# A nanobody against a death-on-curing toxin

A lone arginine stood on a loop in the middle of this binding site, with glutamates and aspartates on the helices to either side and a tryptophan nearby. The target was a type II toxin-antitoxin system death-on-curing family toxin from Corynebacterium, or possibly one domain of it, and the binder was a nanobody. All structures and binding effects here came from computation, not measurement.

Target sequence: MYEEAAVVLFELATRHPFSDGNKRTAWVVAAVHLNRRGVTVVAEQSEVVELVVDVVCHRISSSDLTLWFVNHSSRL

Starting nanobody: QVQLQQSGGGLVQAGGSLRLSCAASGRDFRLYTYGWFRQAPGKEREFVGGIRRFRGETTYADSVRGRFTISRDDAKATVYLQMNSLKPEDTAVYYCATTRSSRDVEEERRYSIWGQGTQVTVSS

Structure prediction before any mutation:
Amino acid sequence: MYEEAAVVLFELATRHPFSDGNKRTAWVVAAVHLNRRGVTVVAEQSEVVELVVDVVCHRISSSDLTLWFVNHSSRL
Amino acid sequence: QVQLQQSGGGLVQAGGSLRLSCAASGRDFRLYTYGWFRQAPGKEREFVGGIRRFRGETTYADSVRGRFTISRDDAKATVYLQMNSLKPEDTAVYYCATTRSSRDVEEERRYSIWGQGTQVTVSS
Repeated sequence: MYEEAAVVLFELATRHPFSDGNKRTAWVVAAVHLNRRGVTVVAEQSEVVELVVDVVCHRISSSDLTLWFVNHSSRL
Repeated sequence: QVQLQQSGGGLVQAGGSLRLSCAASGRDFRLYTYGWFRQAPGKEREFVGGIRRFRGETTYADSVRGRFTISRDDAKATVYLQMNSLKPEDTAVYYCATTRSSRDVEEERRYSIWGQGTQVTVSS
């Protein structure tokens, strides 16, 4: 589940990297994917913004993004 | 929780080299940004350099650029500060510190977990 959420976020956010709406939509799609599988992301809004910027700027790999989701998710 | 264990340091002659180590305990070493700071007697603590989480981009203070190199070993969960061409003005207590943020790596207030420090003394 976490690898899929990472791929979804990475692919969607990088399509239109300068669009705030695109970045927000990419985040929501990834978060909903995890919610449907019984987990929620637990992180400060500022940490989420930093993560998405790291994705758009290619500062994070898909495997590192997976690691981030594993470490910032809790069971619903 | 991450804990930081520093090692290295000591006395070295001007022009010499020294390598400091900062071993991180805990999981997921790659989730953390690591910074090196130093404090000379009577001075404010200052940024030396840092290595960002994930891809490991490095940043250096102007005063050490070209002389100091930061690296990490993911397998050993250890960050290194290689100090070359040392000068007496590099004499200080050196601290490693860590944060989960990738922003403002030079800002001391970003770092919540600090090593105890190690003395580096550079003699003429």

Residues are numbered sequentially along each chain, not by an antibody scheme. In the starting model, the nanobody's CDR1 loop lay against the target's D64, L67 and N71. CDR2 met the target's D54, H58, R59, I60 and D64, while CDR3 reached its E50, D54 and H72.

Each trial made two substitutions in the nanobody and was compared with the parent sequence, the best design up to that point.

## The three CDR loops

Trial 1, R53->Y/R55->S, ranked far worse. In the parent sequence, R53 formed a salt bridge with the target's D54, while R55 lay against the target's R59 and hydrogen-bonded to the backbone of its H58. The variant could not be placed reliably. Removing two positive charges from CDR2 may have been costly on such an acidic surface.

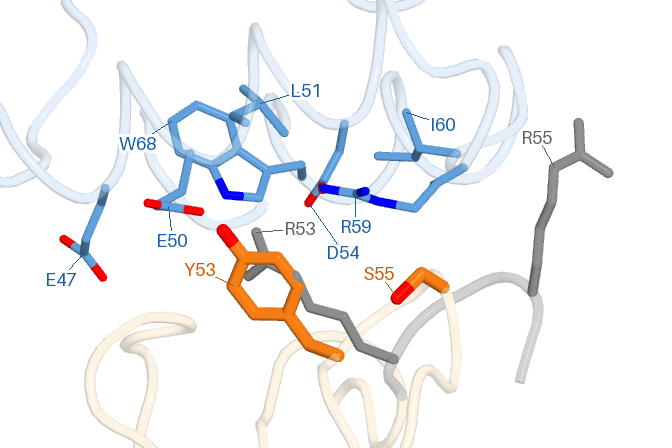
R53->Y/R55->S near the target's E50, D54 and R59, with old side chains in gray, new ones in orange and target residues in blue. Only one of the repeated predictions is pictured each time, with dashes for its possible hydrogen bonds; some don't hold up in repeat predictions, and the text doesn't count them.

Predicted binding was also far weaker with R100->F/S102->K in trial 2. These CDR3 residues had made hydrogen bonds, R100 to the target's H72 and S102 to its D54 and, through the backbone, E50. No convincing complex emerged. Phenylalanine cannot donate a side-chain hydrogen bond, and lysine, though suitably charged, may have been too long for the serine's place.

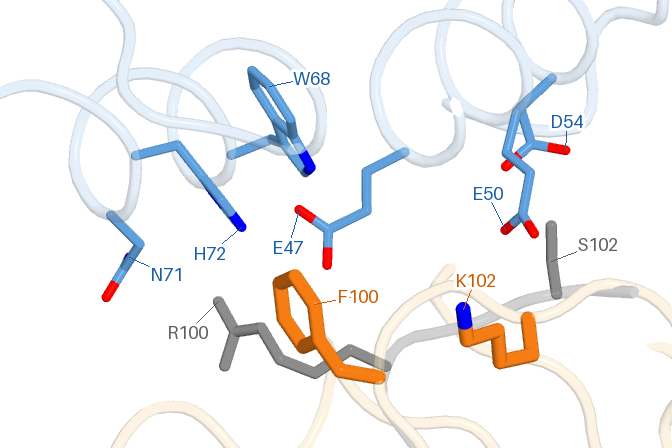
R100->F/S102->K laid onto the parent's pose, with the target's E50, D54 and H72.

Trial 3 tried D28->H/L31->V in CDR1, and predicted affinity decreased. Both original residues had rested on the target's L67 and N71, with D28 hydrogen-bonding to the latter. The variant's position was uncertain, so its contacts offered no explanation.

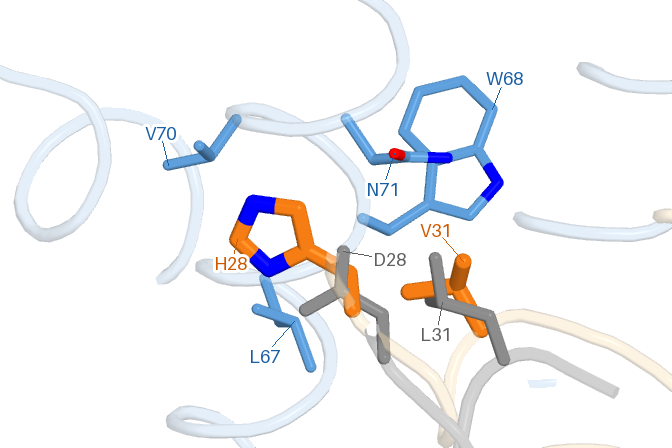
D28->H/L31->V beside the target's L67, W68 and N71.

With F54->I/E57->P, trial 4 ranked much worse. The nanobody's F54 had packed against the target's I60 and D64, whereas E57 only grazed its R59. Again the model settled on no dependable arrangement. Isoleucine lacks the ring's broad face and proline restricts the backbone, so either could have disturbed CDR2.

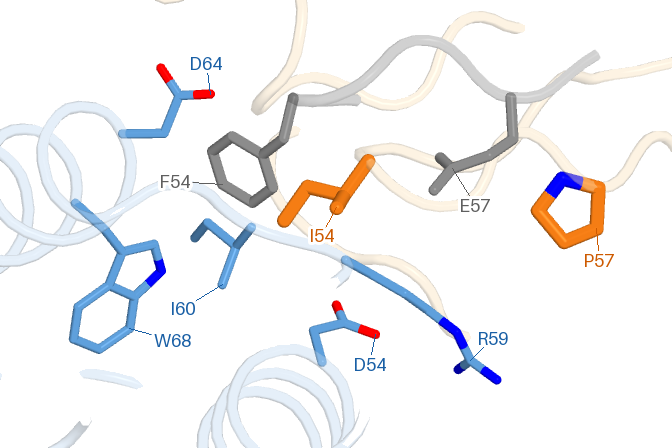
F54->I/E57->P with the target's R59, I60, D64 and W68.

## The R59 loop and the flanking helices

Trial 5, D28->T/R55->I, ranked better. T28 still touched the target's L67 and I55 still lay against its R59, although the hydrogen bonds to the target's N71 and H58 backbone were gone. Plausibly, isoleucine kept the packing without putting one positive charge beside another, and threonine removed a negative charge facing an acidic target. The trial could not separate these effects. Both substitutions were carried forward into the new parent sequence.

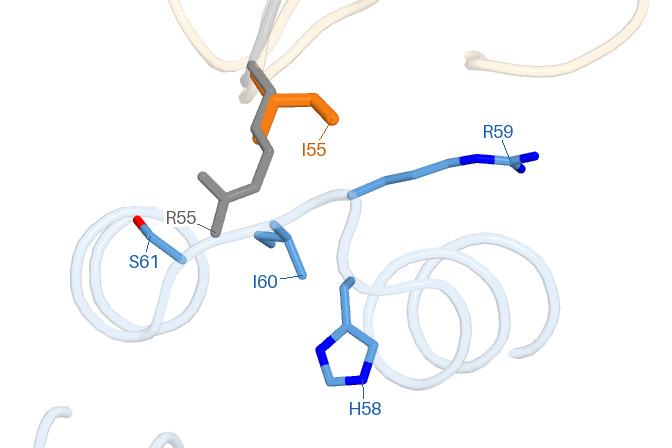
R55->I against the target's H58, R59, I60 and S61.

Predicted affinity was essentially unchanged by L31->D/I55->Y in trial 6. Tyrosine spread beyond the target's R59 to I60 and S61, but aspartate gave up the leucine's packing on the target's L67, W68 and N71, only brushing W68 and H72. T28 shifted from the target's L67 to N71, and CDR3 traded some contacts along the acidic helix. Gains and losses may have cancelled, and the parent sequence was kept.

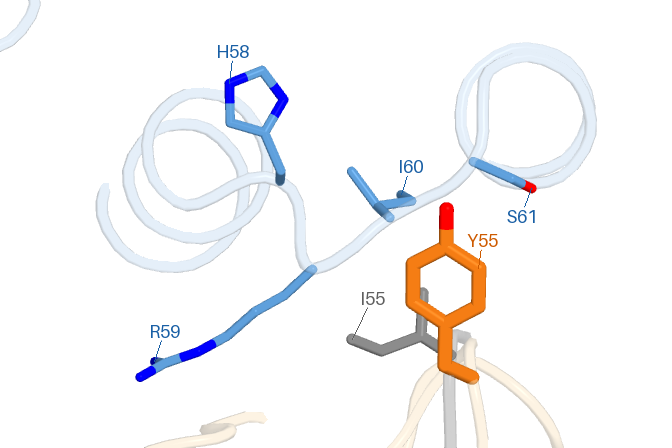
I55->Y alongside the target's H58, R59, I60 and S61.

In trial 7, R30->K/S102->Y made predicted binding far weaker. K30 preserved the salt bridge to the target's D64 but not the arginine's packing. Y102 touched the target's E50, V53, D54 and R59 and hydrogen-bonded to R59, yet the serine's hydrogen bonds to E50 and D54 vanished, as did the packing of the nanobody's R103 on E50. A broader footprint apparently did not make up for those specific interactions.

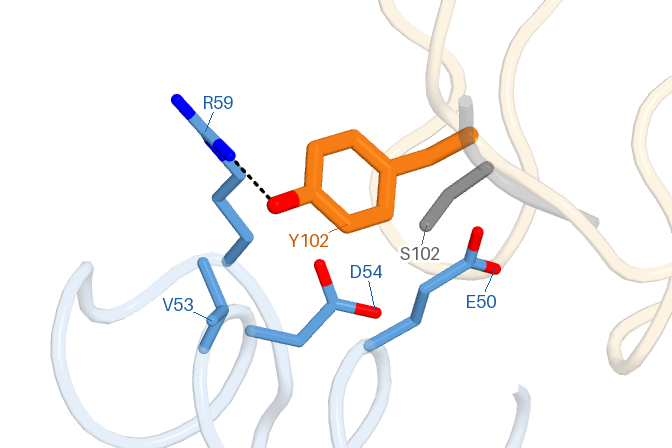
S102->Y among the target's E50, V53, D54 and R59.

The pair T28->D/S102->A ranked worse in trial 8. Restoring D28 recovered the hydrogen bond to the target's N71, and the nanobody's R52 gained contact with the target's R59. A102 kept the backbone bond to the target's E50 but had no hydroxyl to offer D54. That loss, the return of the negative charge, or both could have been responsible.

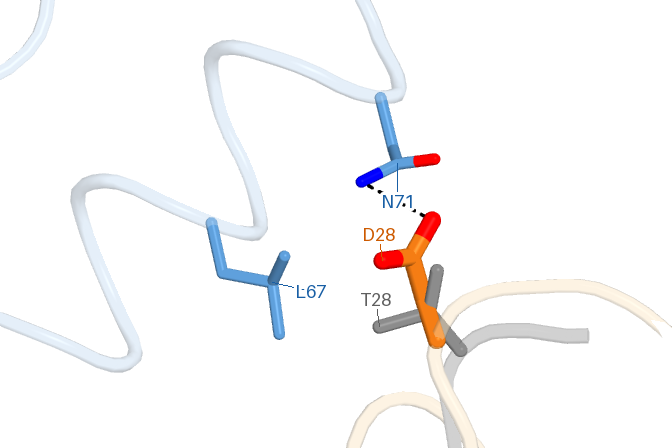
T28->D next to the target's L67 and N71.

## The acidic surface and the I60 patch

Predicted affinity decreased sharply in trial 9, with R30->W/R103->N. In the parent sequence, each arginine packed on an acidic target residue and formed a salt bridge with it, R30 with D64 and R103 with E50. Neither replacement carried a charge, which may be why no credible binding mode was found.

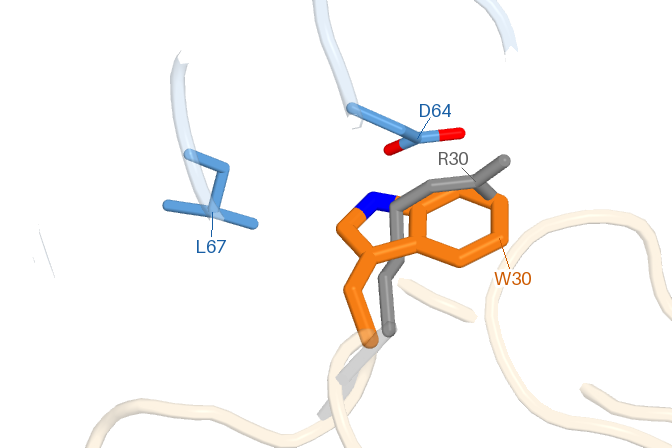
R30->W laid onto the parent's pose, near the target's D64 and L67.

Trial 10 combined F54->E/R103->N and ranked far worse. Besides removing the same salt bridge to the target's E50, it put a carboxylate where the phenyl ring had met the target's I60 and D64. The variant had no reliable placement, but glutamate seemed a poor match for both a hydrophobic neighbour and an acidic one.

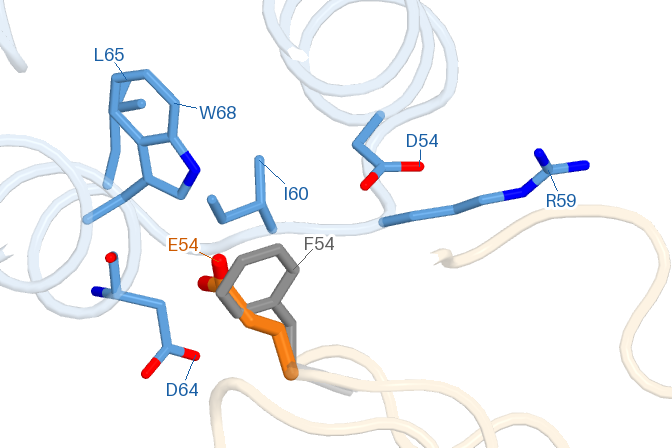
F54->E laid onto the parent's pose, with the target's D54, I60, D64 and W68.

For R53->M/I55->Y, in trial 11, predicted binding was much weaker. The parent's salt bridge from R53 to the target's D54 and packing of I55 on its R59 gave way to an unresolved complex. Since Y55 had been tolerated in trial 6, albeit with a different partner, suspicion fell on methionine, which is long like arginine but uncharged.

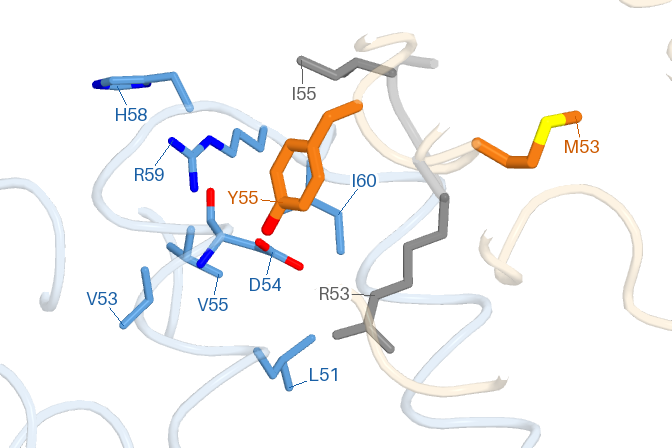
R53->M/I55->Y laid onto the parent's pose, near the target's D54, H58, R59 and I60.

Trial 12 introduced F54->L/S101->R and brought a large decrease in predicted affinity. The contacts did not explain it. L54 still met the target's I60 and D64, R101 exchanged the serine's hydrogen bond to the target's E50 for packing and a salt bridge, and R100 gained contact with the target's E47. One possibility was that leucine filled the ring's space less well.

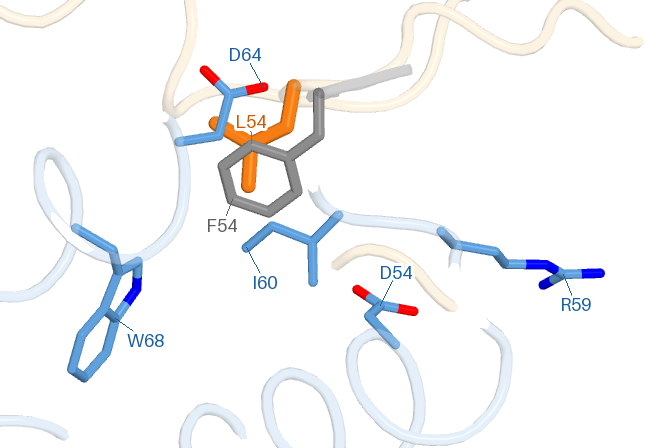
F54->L among the target's D54, I60, D64 and W68.

R53->S/F54->L ranked far worse in trial 13. Serine could not reproduce the salt bridge to the target's D54, and leucine again replaced the ring lying on its I60 and D64. With both neighbours changed, the nanobody found no well-defined position, and the blame could not be divided.

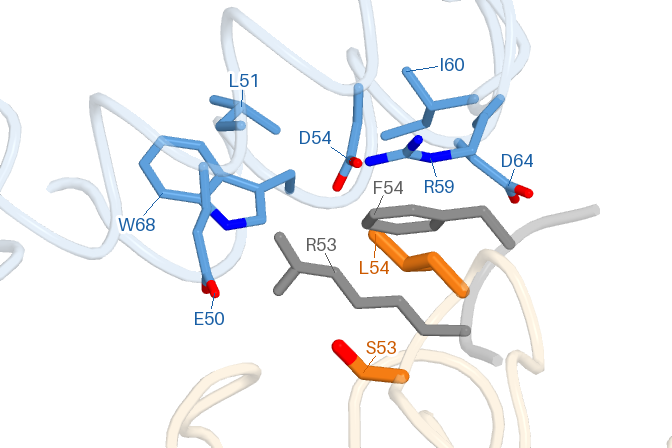
R53->S/F54->L facing the target's E50, D54, I60 and W68.

Predicted binding was far weaker for R53->H/R103->Y in trial 14. These arginines had paired with the target's D54 and E50, a turn apart on one helix. The modelled complex was too uncertain to read. Histidine is mostly uncharged at neutral pH and tyrosine is neutral, so neither was likely to stand in for a salt bridge.

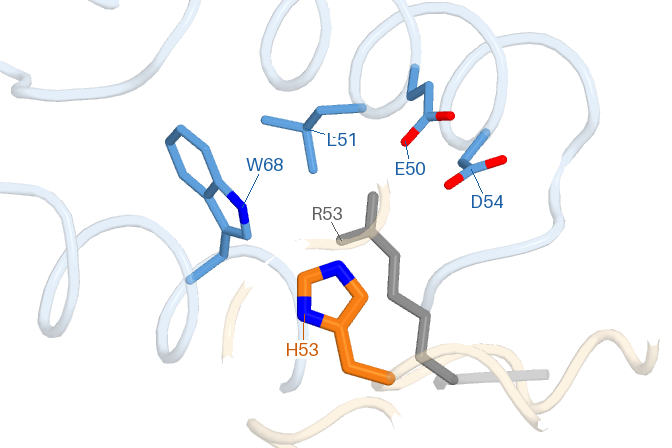
R53->H near the target's E50, L51, D54 and W68.

In trial 15, R53->P/S101->T decreased predicted affinity greatly and left no trustworthy arrangement. Threonine retained a hydroxyl like the one S101 had offered the target's E50. Proline removed the charge that had paired with the target's D54 and constrained the loop, making it the likelier culprit.

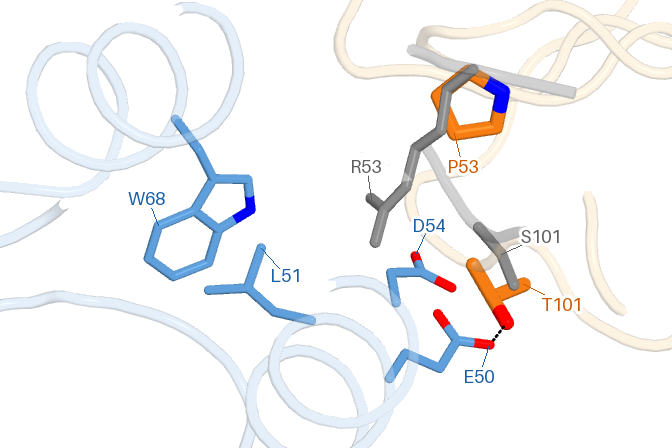
R53->P/S101->T with the target's E50, L51, D54 and W68.

## The sides of CDR2 and the E50 helix

Trial 16, R52->S/I55->T, ranked worse. Neither arginine nor serine at position 52 held a consistent contact with the target, and T55 touched the target's R59 as I55 had. The contacts thus gave no clear cause, though threonine offered less hydrophobic surface than isoleucine.

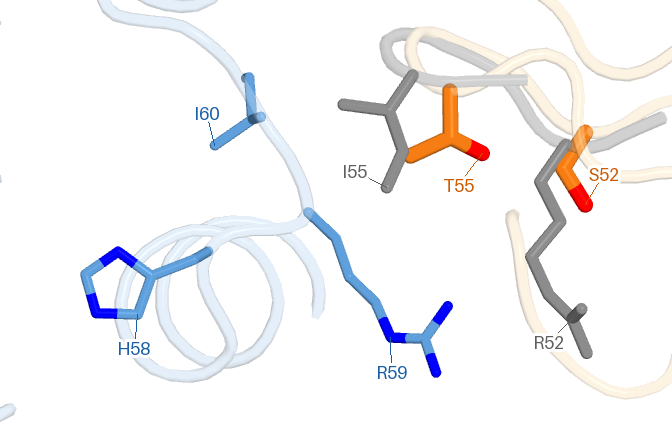
R52->S/I55->T near the target's H58, R59 and I60.

With R52->A/S101->R in trial 17, predicted binding was stronger. A52, like R52, made no lasting contact. Where S101 had only hydrogen-bonded to the target's E50, R101 formed a salt bridge with it, packed along E47 and E50, and hydrogen-bonded to the target's S46. Elsewhere, F54 reached the target's W68, R100 packed on its H72, and S102 on its E50.

A long, positive side chain seemed well suited to these glutamates, and A52 may have helped by removing a charge that began close to the target's R59. R101 had also appeared in trial 12, which suggested that its value depended on its partner, or that L54 had masked it. Both substitutions joined the parent sequence.

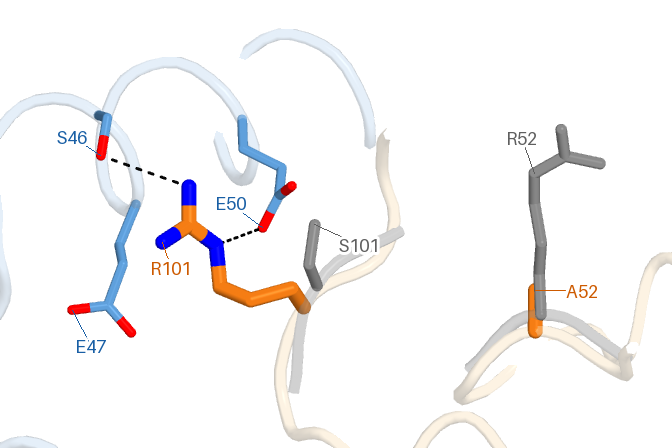
R52->A/S101->R with the target's S46, E47 and E50.

Trial 18 made F54->M/I55->P and ranked much worse. The parent's F54 had touched the target's I60, D64 and W68, with I55 on its R59, but the variant could not be positioned with confidence. A flexible methionine may have been a poor substitute for the flat ring, and proline may have distorted the turn.

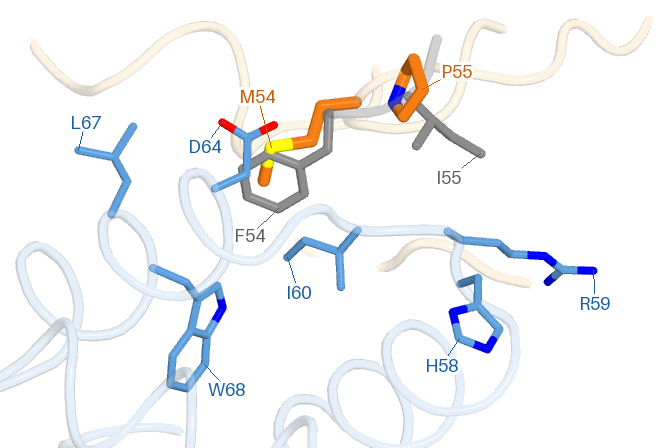
F54->M/I55->P beside the target's R59, I60, D64 and W68.

## The whole interface

The best design came from trial 17 and carried D28->T/R52->A/R55->I/S101->R. It ranked far better than the starting nanobody, although its predicted interface was only moderately confident.

Final nanobody: QVQLQQSGGGLVQAGGSLRLSCAASGRTFRLYTYGWFRQAPGKEREFVGGIARFIGETTYADSVRGRFTISRDDAKATVYLQMNSLKPEDTAVYYCATTRRSRDVEEERRYSIWGQGTQVTVSS

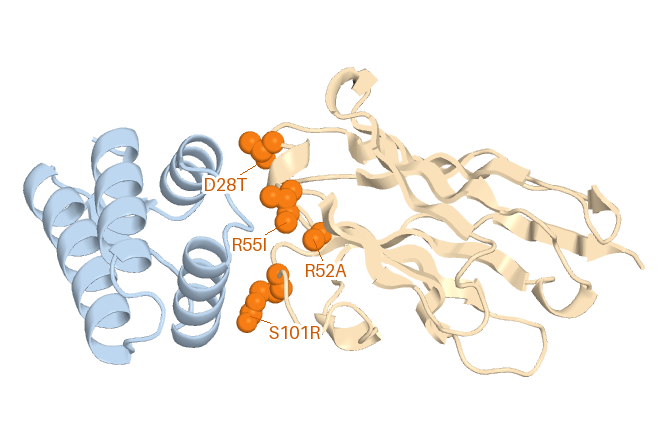
The final complex, with the target in pale blue, the nanobody in pale orange and the side chains that differ from the start as orange spheres.

Because substitutions always came in pairs, the preferences of single positions remained inferences. Above all, the predictions favored arginines facing the target's acidic residues: R53 at E50 and D54, R101 at E47 and E50, R103 at E50, and R30 at D64. Among them, the nanobody's small S102 hydrogen-bonded to the target's E50 and D54, while R100 met its H72.

They also favored phenylalanine at nanobody position 54, against the target's I60, D64 and W68. Near the target's R59, the best design had a hydrophobic I55, a small A52 and an E57 that formed a salt bridge with it. In CDR1, an uncharged T28 and a hydrophobic L31 covered the target's L67, W68 and N71.

The predictions argued against stripping the charge from nanobody positions 30, 53 or 103, replacing the F54 ring, exchanging S102 for a bulky residue, or putting proline into CDR2. Every variant that did so ranked far worse.